Minibinder notes: the DUF424 family protein from Infirmifilum

F99 is the residue to find first on this target. It lies on a strand running from H95 to P102, and the starting binder meets it from two sides: V13 and F15 from a binder strand, and I46, F47 and A50 from the binder's first helix. Around it lie Y14 and D63, the greasy patch of F80, V83, A86 and I98, and a second region formed by V34, R35, V36 and F42. The target is the DUF424 family protein from Infirmifilum, possibly one domain of it.

Everything said here about structure or binding is computed; none of it has been measured.

Target sequence: MRRIAVKVHTSGQYTLLAMCDEDLLGKEVNHGRVRVKFTEGFFGDNLLDPDSPELDAMLARADSITAFGRTCVERLARTFPSVSEAMIEVGGIPHVQIFKVPFE

The binder is a 63-residue minibinder. Its second strand pairs with the target through backbone hydrogen bonds from P11 to V101 and from V13 to F99. A loop carries F23 to V36, F42, T66 and F68, and places D26 and E27 in salt bridges with R35 and R33. Each variant below is compared with the reference, meaning the best design so far.

Starting binder: GYVLSRQGDNPVVIFKNPFEDIFNSDEFEGTEEELIEYAVRRSAEIFEEARRIVREYLRRNPQ

Predicted structure:
């Protein structure tokens, strides 16, 4: 079963959850002028099942989410239905950036 | 562009453009740690743009 890599990054009070499909780790893709290297330093070495309660908790706590890969994007679409409309492909890889903006 | 949506009562902004400023290694030189720090800072700046988008939307669509 395909797993996902995850890592939480912080800057002050802001949190970013970086996630990518397991099979992307160690690879790189290009799309126009954009180059993405799928490093453990940014996307993490913590591998989770997409249905893991740990992932649920990380998604709930993050201010924003940056995701690459079909498994990641499909999982996110279940929580954020607009992902299906908003996702793009970067070098043939499904990608989405989600920013959760609280009312207050 | 972007898509403005909801999760429960909270607005969610989803940008349709690639993360150009965060992942373009041809335009950034530094250690992996420096690149990651830059990526997180850029993400935080985009988050502030998302907050501005939501504030303007709410101003036009009061409840």

The first variant combines I14V, S25D and V54F. I14, on the second strand, packs against S82, V83, A86 and I98. S25 sits loosely near R35 and K37, and V54 on the helix rests on V101. The three substitutions together are predicted to make binding weaker, so the reference stands. V14 loses all four contacts and only grazes Q97, while F54 keeps V101 and adds F103. The smaller valine probably fills the pocket less well, though the substitutions were not tested apart.

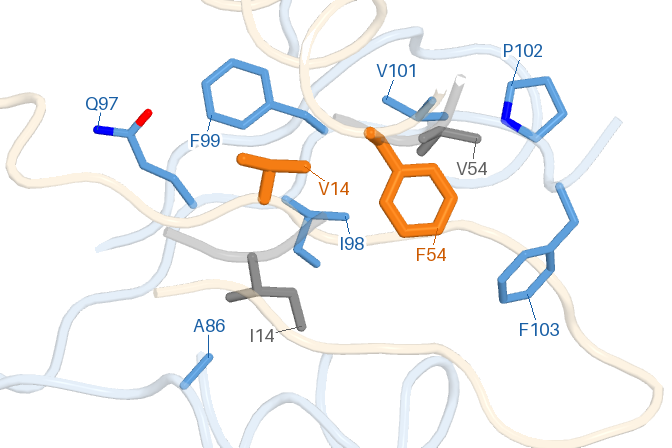
Close-up of I14V and V54F, with the old side chains in gray, the new ones in orange and target residues A86, Q97, I98, F99, V101, P102 and F103 in blue. These views use one predicted model apiece and draw its polar contacts as dashes; only those that persist from model to model count as bonds in the text.

Next come D26L and E32F. D26, in the loop, forms a salt bridge with R35; E32, at the start of the helix, lies loosely near T39 and G41. Predicted binding with D26L and E32F worsens by a large margin, and the reference is kept. The model finds no pose it can trust, so there are no new contacts to read. Removing the negative charge opposite R35 is a likely cost, but E32F may share the blame.

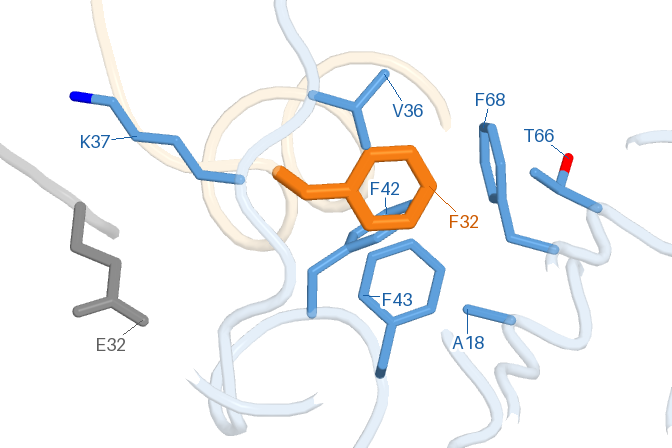
Close-up of E32F, laid onto the earlier design's pose, with target residues A18, V36, K37, F42, F43, T66 and F68.

E20T is a single substitution in the loop, where E20 packs against V34. Benchmarked against the reference, the E20T variant is predicted to rank higher for binding, and T20 is carried forward. The contacts don't explain this: T20 touches V34 less than E20 did, and the only gain is P11 packing on V101, some way off.

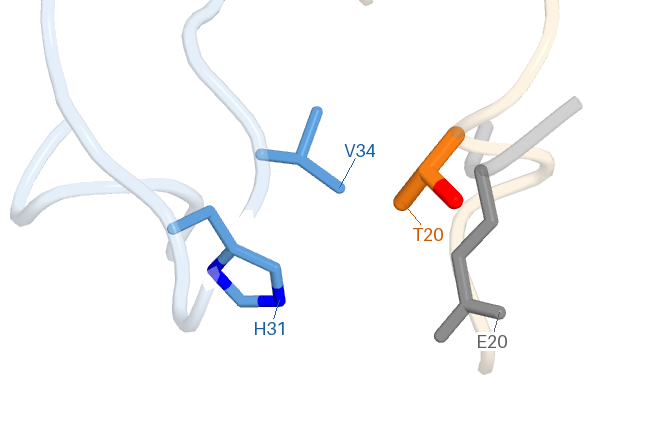
Close-up of E20T, with target residues H31 and V34.

I14P returns to the strand residue that packs on S82, V83, A86 and I98. I14P is predicted to make binding weaker, and I14 stays. The pose shifts and P14 has no steady contact with the target. Nearby, V3 loses E85, S5 loses its hydrogen bond to S82 and Q7 loses F80, while Y2 gains Q97. Proline is rigid and cannot offer a backbone NH, which probably disturbs the strand here.

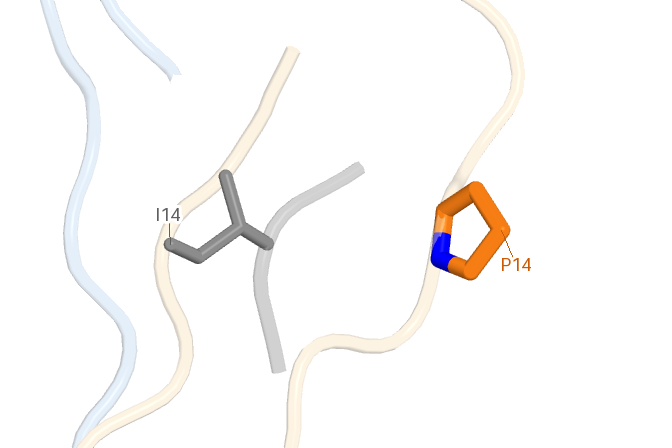
Close-up of I14P, with the old binder laid onto the new pose and no target residue close enough to be drawn.

The following variant carries V13F and K16F. V13 pairs with F99 backbone to backbone, and K16, just past the strand, packs on A86. Predicted binding with V13F and K16F worsens, so neither is kept. F13 now packs on F80, I98 and K100, and F16 on F99, but the backbone pairs from residue 13 to F99 and from P11 to V101 are both gone. The added bulk has probably upset the strand pairing.

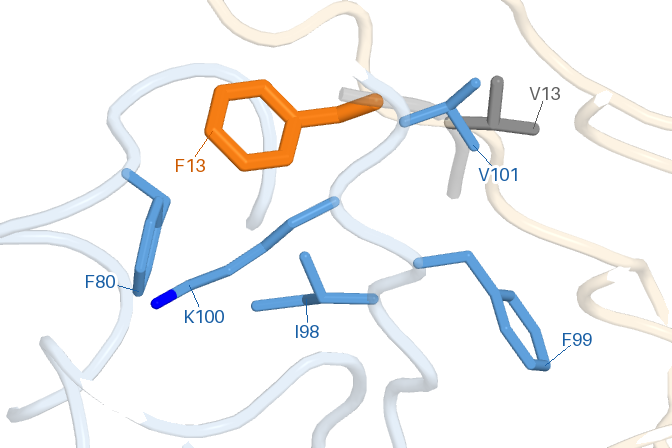
Close-up of V13F, with target residues F80, I98, F99, K100 and V101.

N24F, S43E and F47L are tried together. N24, in the loop, packs on V34. S43, on the helix, hydrogen-bonds to Y14 through both backbone and side chain. F47, one turn further along, packs on Y14, D63 and F99. Benchmarked against the reference, this variant is predicted to rank lower for binding, and the reference is unchanged. F24 packs on F42, and L47 keeps Y14 and F99 but loses D63. E43 packs on Y14, L16 and F99 and hydrogen-bonds to T66 and Q97. One possible cost is glutamate's charge among greasy neighbors, though the contacts don't settle it.

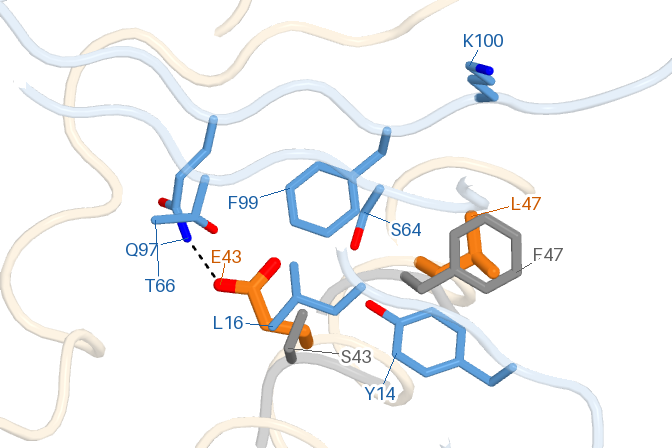
Close-up of S43E and F47L, with target residues Y14, L16, S64, T66, Q97, F99 and K100.

N10D and P11F change neighbors on the second strand. N10 lies loosely near V101, P102 and F103; P11 pairs with the backbone of V101 and packs on V101 and F103. N10D and P11F together are predicted to make binding much stronger, and both are carried forward. F11 keeps the backbone pair and the packing on F103, while D10 is still only loosely placed. D9 gains a backbone pair with F103, and the Q7 side chain now hydrogen-bonds to the backbone of T79. Proline suits strands poorly, so its removal may let the pairing extend, but the two substitutions are not separated.

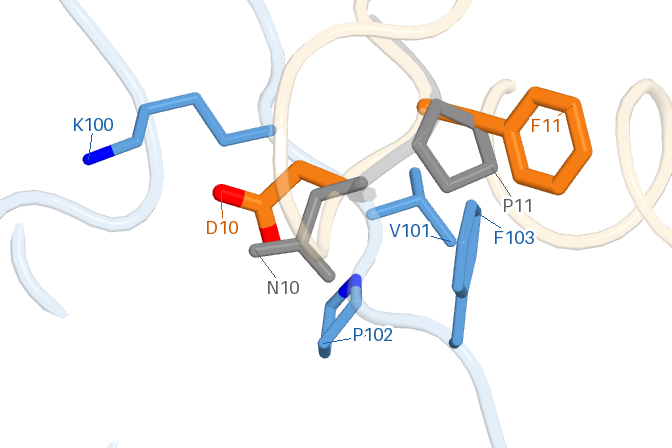
Close-up of P11F and N10D, with target residues K100, V101, P102 and F103.

D26G, V40G and A50D affect the loop and the helix. D26 holds its salt bridge with R35, V40 packs on H9, and A50 packs on F99. Predicted binding with this trio worsens by a large margin, and the reference is retained. Again no trustworthy pose emerges. A50D would put a charge beside F99, which is probably unfavorable, but the two glycines may matter as much.

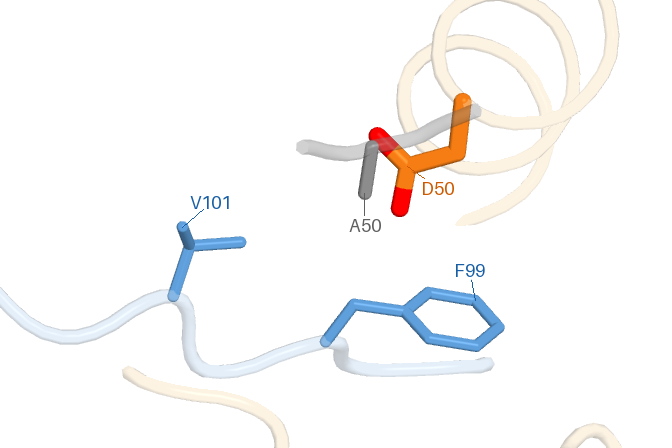
Close-up of A50D, laid onto the earlier design's pose, with target residues F99 and V101.

T20E, L35Q and A44S come next. T20 packs on V34 in the current reference, L35 has no steady target contact, and A44, on the helix, packs on Y14. Benchmarked against the reference, this variant is predicted to rank about equally for binding, and it is not adopted. E20 still packs on V34 and S44 on Y14, while Q35 touches nothing steadily. With contacts so little changed, a similar result is unsurprising. It also suggests that the earlier preference for threonine at 20 is not strict.

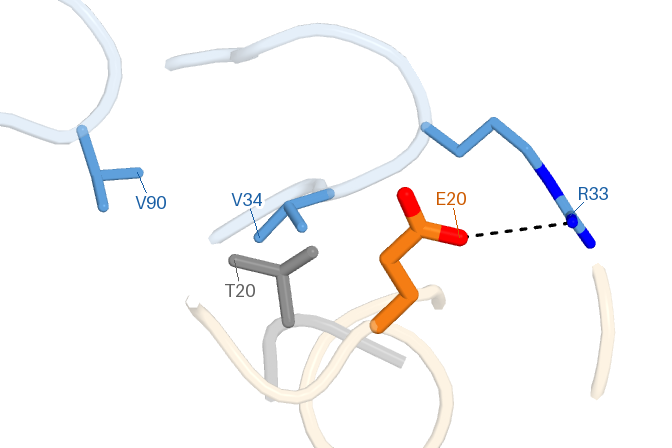
Close-up of T20E, with target residues R33, V34 and V90.

S25T and L35Q are paired. S25 hovers near R35 and K37, and L35 has no steady contact. S25T and L35Q are predicted to make binding no different to any clear degree, and the reference stays as it is. T25 now packs on V34, and Q35 remains idle. Threonine is only slightly larger than serine and just as uncharged, so a small effect is plausible.

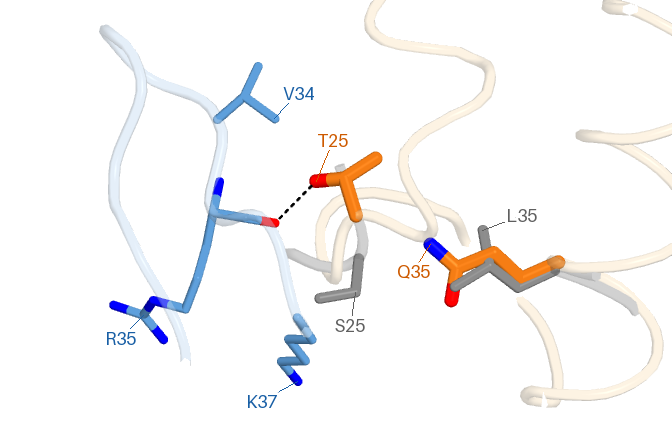
Close-up of S25T and L35Q, with target residues V34, R35 and K37.

N24V is tested alone, replacing the loop asparagine that packs on V34. Predicted binding with N24V holds at about the same level, and N24 is kept. V24 only brushes V36, and T20 loses V34, while the E32 side chain gains a hydrogen bond to the backbone of G41. These small losses and the one gain may roughly cancel.

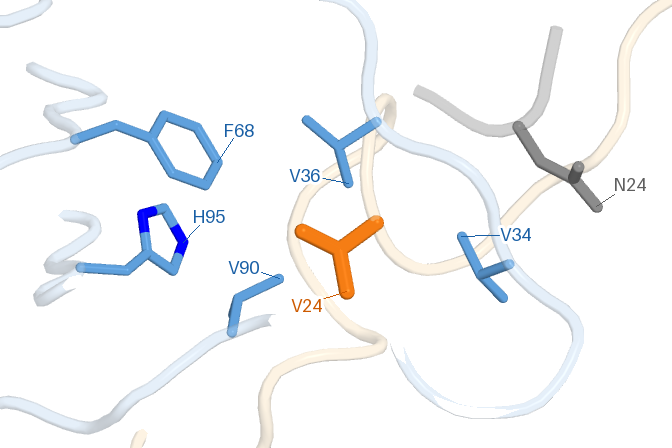
Close-up of N24V, with the old binder laid onto the new pose and target residues V34, V36, F68, V90 and H95.

Q7H and D10V alter the two binder strands. The Q7 side chain hydrogen-bonds to the backbone of T79 and packs on F80; D10 lies loosely near K100, V101, P102 and F103. Benchmarked against the reference, the Q7H and D10V variant is predicted to rank about equally for binding, and it is set aside. H7 keeps the hydrogen bond and F80 and adds T79, while V10 packs on V101 and P102. Histidine, like glutamine, can hydrogen-bond, which may be why position 7 tolerates the change.

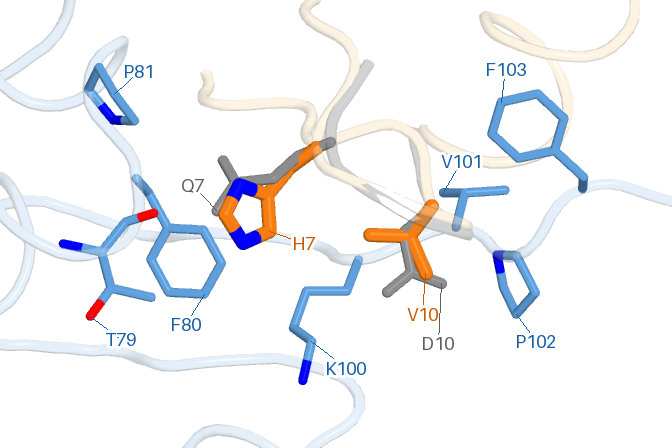
Close-up of D10V and Q7H, with target residues T79, F80, P81, K100, V101, P102 and F103.

V12E, N24P and F47R touch three separate regions. V12 packs on F80, N24 on V34, and F47 on Y14, D63, F99 and V101. V12E, N24P and F47R together are predicted to make binding stronger, and all three are carried forward. R47 keeps Y14 and F99, forms a salt bridge with D63 and hydrogen-bonds through its side chain to the backbone of K100. P24 pairs with the K37 backbone and packs on K37, F42 and F43; E12 packs on F80 and I98. The opposite charges of R47 and D63 probably help, but the other two substitutions could contribute too.

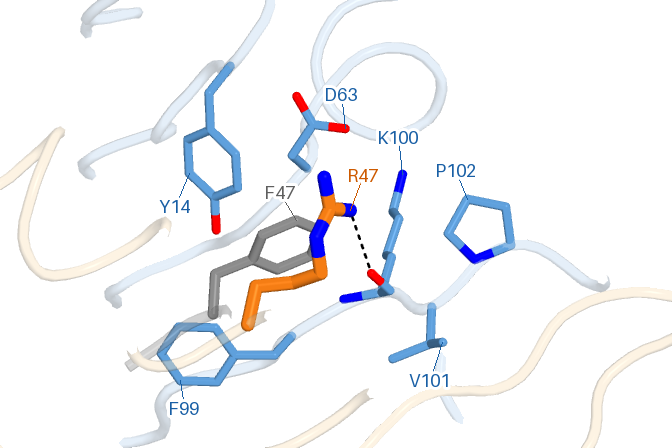
Close-up of F47R, with target residues Y14, D63, F99, K100, V101 and P102.

F11L and E12D sit side by side on the second strand. F11 pairs with the backbone of V101, and E12 packs on F80 and I98. Predicted binding with F11L and E12D worsens, so F11 and E12 remain. L11 keeps the backbone pair and packs on F103, but the shorter D12 loses I98. The side-chain hydrogen bonds from Q7 to the T79 backbone and from D10 to the F103 backbone also disappear, and their loss may explain the drop.

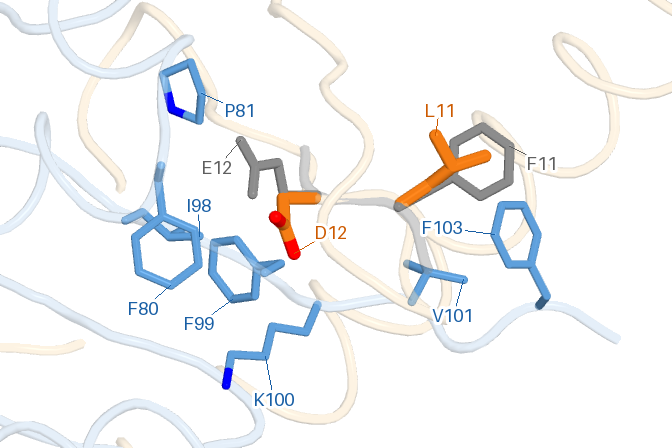
Close-up of E12D and F11L, with target residues F80, P81, I98, F99, K100, V101 and F103.

S5N, Q7G and I22E form the next variant. S5 lies loosely near P81 and S82, the Q7 side chain hydrogen-bonds to the T79 backbone, and I22, in the loop, packs on Q97. Benchmarked against the reference, this variant is predicted to rank lower for binding, and none of it is kept. N5 behaves like S5, and E22 adds a hydrogen bond to Q97. G7 has no side chain with which to hold T79, a likely part of the loss; D9 and D10 also lose their hydrogen bonds to F103.

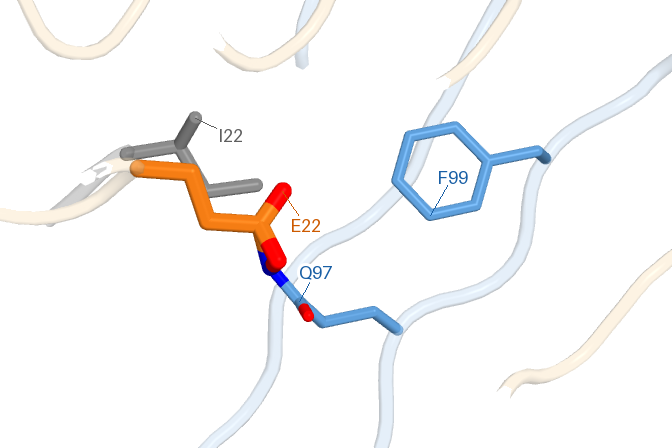
Close-up of I22E, with target residues Q97 and F99.

F11L appears again, now with S25R and D26S. F11 pairs with V101, and S25 lies loosely near V34 to K37. D26 pairs with R35 backbone to backbone, and its side chain also bonds to the R35 backbone. The three substitutions are predicted to make binding much weaker, and the reference holds. S26 keeps the backbone pair but loses the side-chain bond, R25 packs on V34, and L11 packs on F103. Adding a positive charge and removing a negative one near R35 and K37 is probably unfavorable, though F11L may contribute.

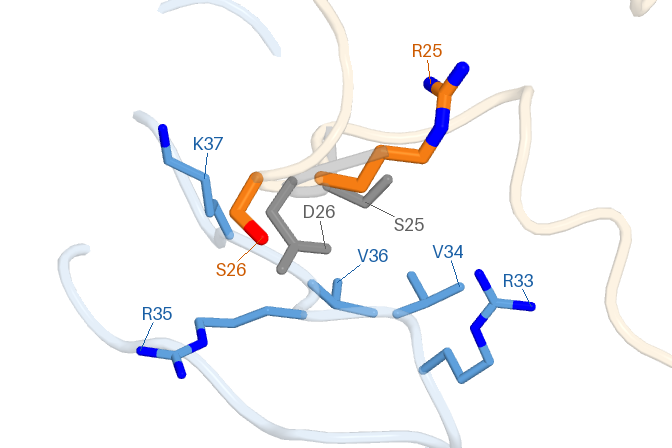
Close-up of D26S and S25R, with target residues R33, V34, R35, V36 and K37.

P18M and F23L are both in the loop. P18 packs on I88 and V90, and F23 on V36, F42, F68 and H95. Predicted binding with P18M and F23L holds at about the same level, and the reference is unchanged. M18 reaches H31, V36, F68, V90 and H95, while L23 keeps only F68. The longer methionine may make up for what the smaller leucine gives away.

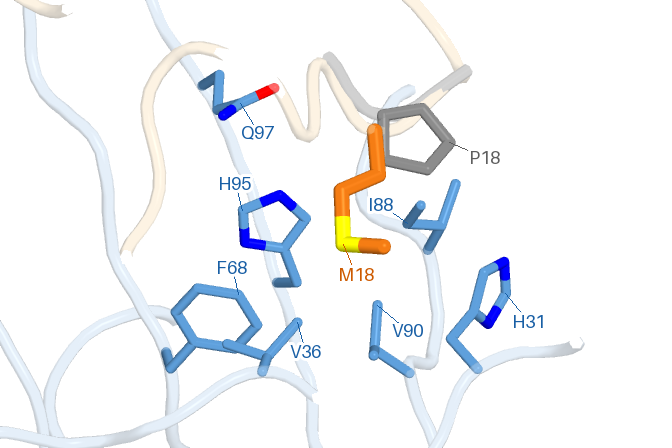
Close-up of P18M, with target residues H31, V36, F68, I88, V90, H95 and Q97.

E12Y, I36Q and S43I are made together. E12 packs on F80 and I98, I36 on H9 and F42, and S43 on Y14, with a backbone hydrogen bond to it. Benchmarked against the reference, this variant is predicted to rank far lower for binding, and it is rejected. Y12 adds K100, but Q36 is only loosely near H9, and I43 swaps Y14 for L16, S64 and F99. Polar glutamine is probably a poor replacement for isoleucine beside F42, though no single substitution can be blamed.

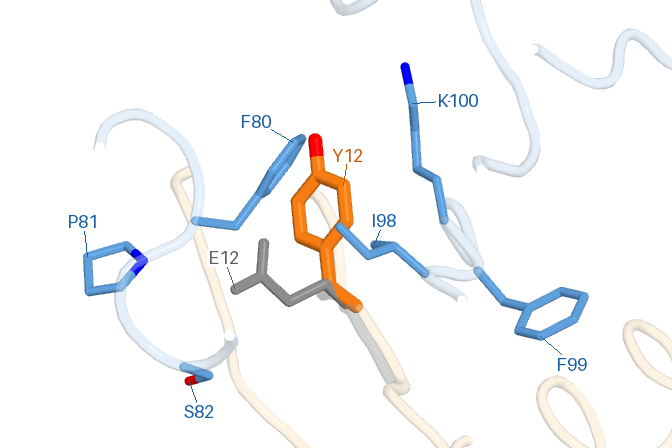
Close-up of E12Y, with target residues F80, P81, S82, I98, F99 and K100.

The best design overall is therefore the one carrying N10D, P11F, V12E, E20T, N24P and F47R. It is predicted to bind far better than the starting binder, and its modelled interface is confident.

Final binder: GYVLSRQGDDFEVIFKNPFTDIFPSDEFEGTEEELIEYAVRRSAEIREEARRIVREYLRRNPQ

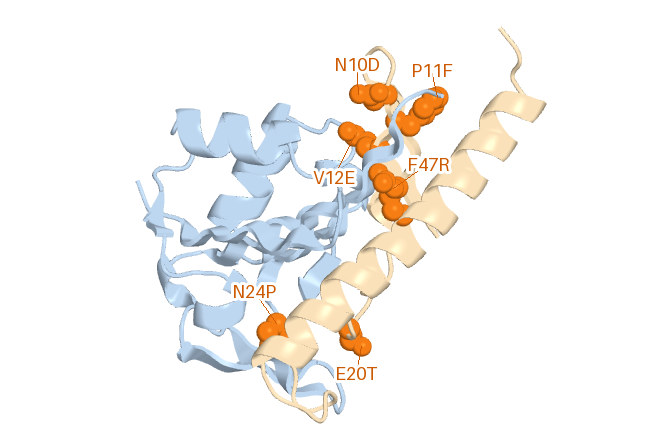
The whole final complex, with the target in pale blue, the binder in pale orange and the side chains that differ from the start as orange spheres.

What this target wants, as far as the predictions go, is a well-paired strand along F99 to F103. They favor a non-proline residue at 11, with phenylalanine preferred to leucine only tentatively, and a modest side chain at 13 that leaves the pairing intact. Position 14 calls for isoleucine: proline alone does worse, and valine does worse in company. Position 7 wants a side chain that can hydrogen-bond to the T79 backbone, and glutamine or histidine will serve.

On the helix, arginine at 47 suits D63 and the K100 backbone, while small residues at 43 and 44 suit Y14. The variants with glutamate or isoleucine at 43 fare worse, always alongside other changes. A greasy residue at 36 suits H9 and F42. In the loop, aspartate at 26 looks valuable beside R35, since every variant that replaces it falls far behind, though never on its own. Proline at 24 comes with a gain, but its share is unknown.

Positions 20, 25 and 35 appear more forgiving, provided 25 does not bring a positive charge towards R35 and K37. The things to avoid are bulk that breaks the strand pairing, lost negative charge near R35, and new charge pressed against F99.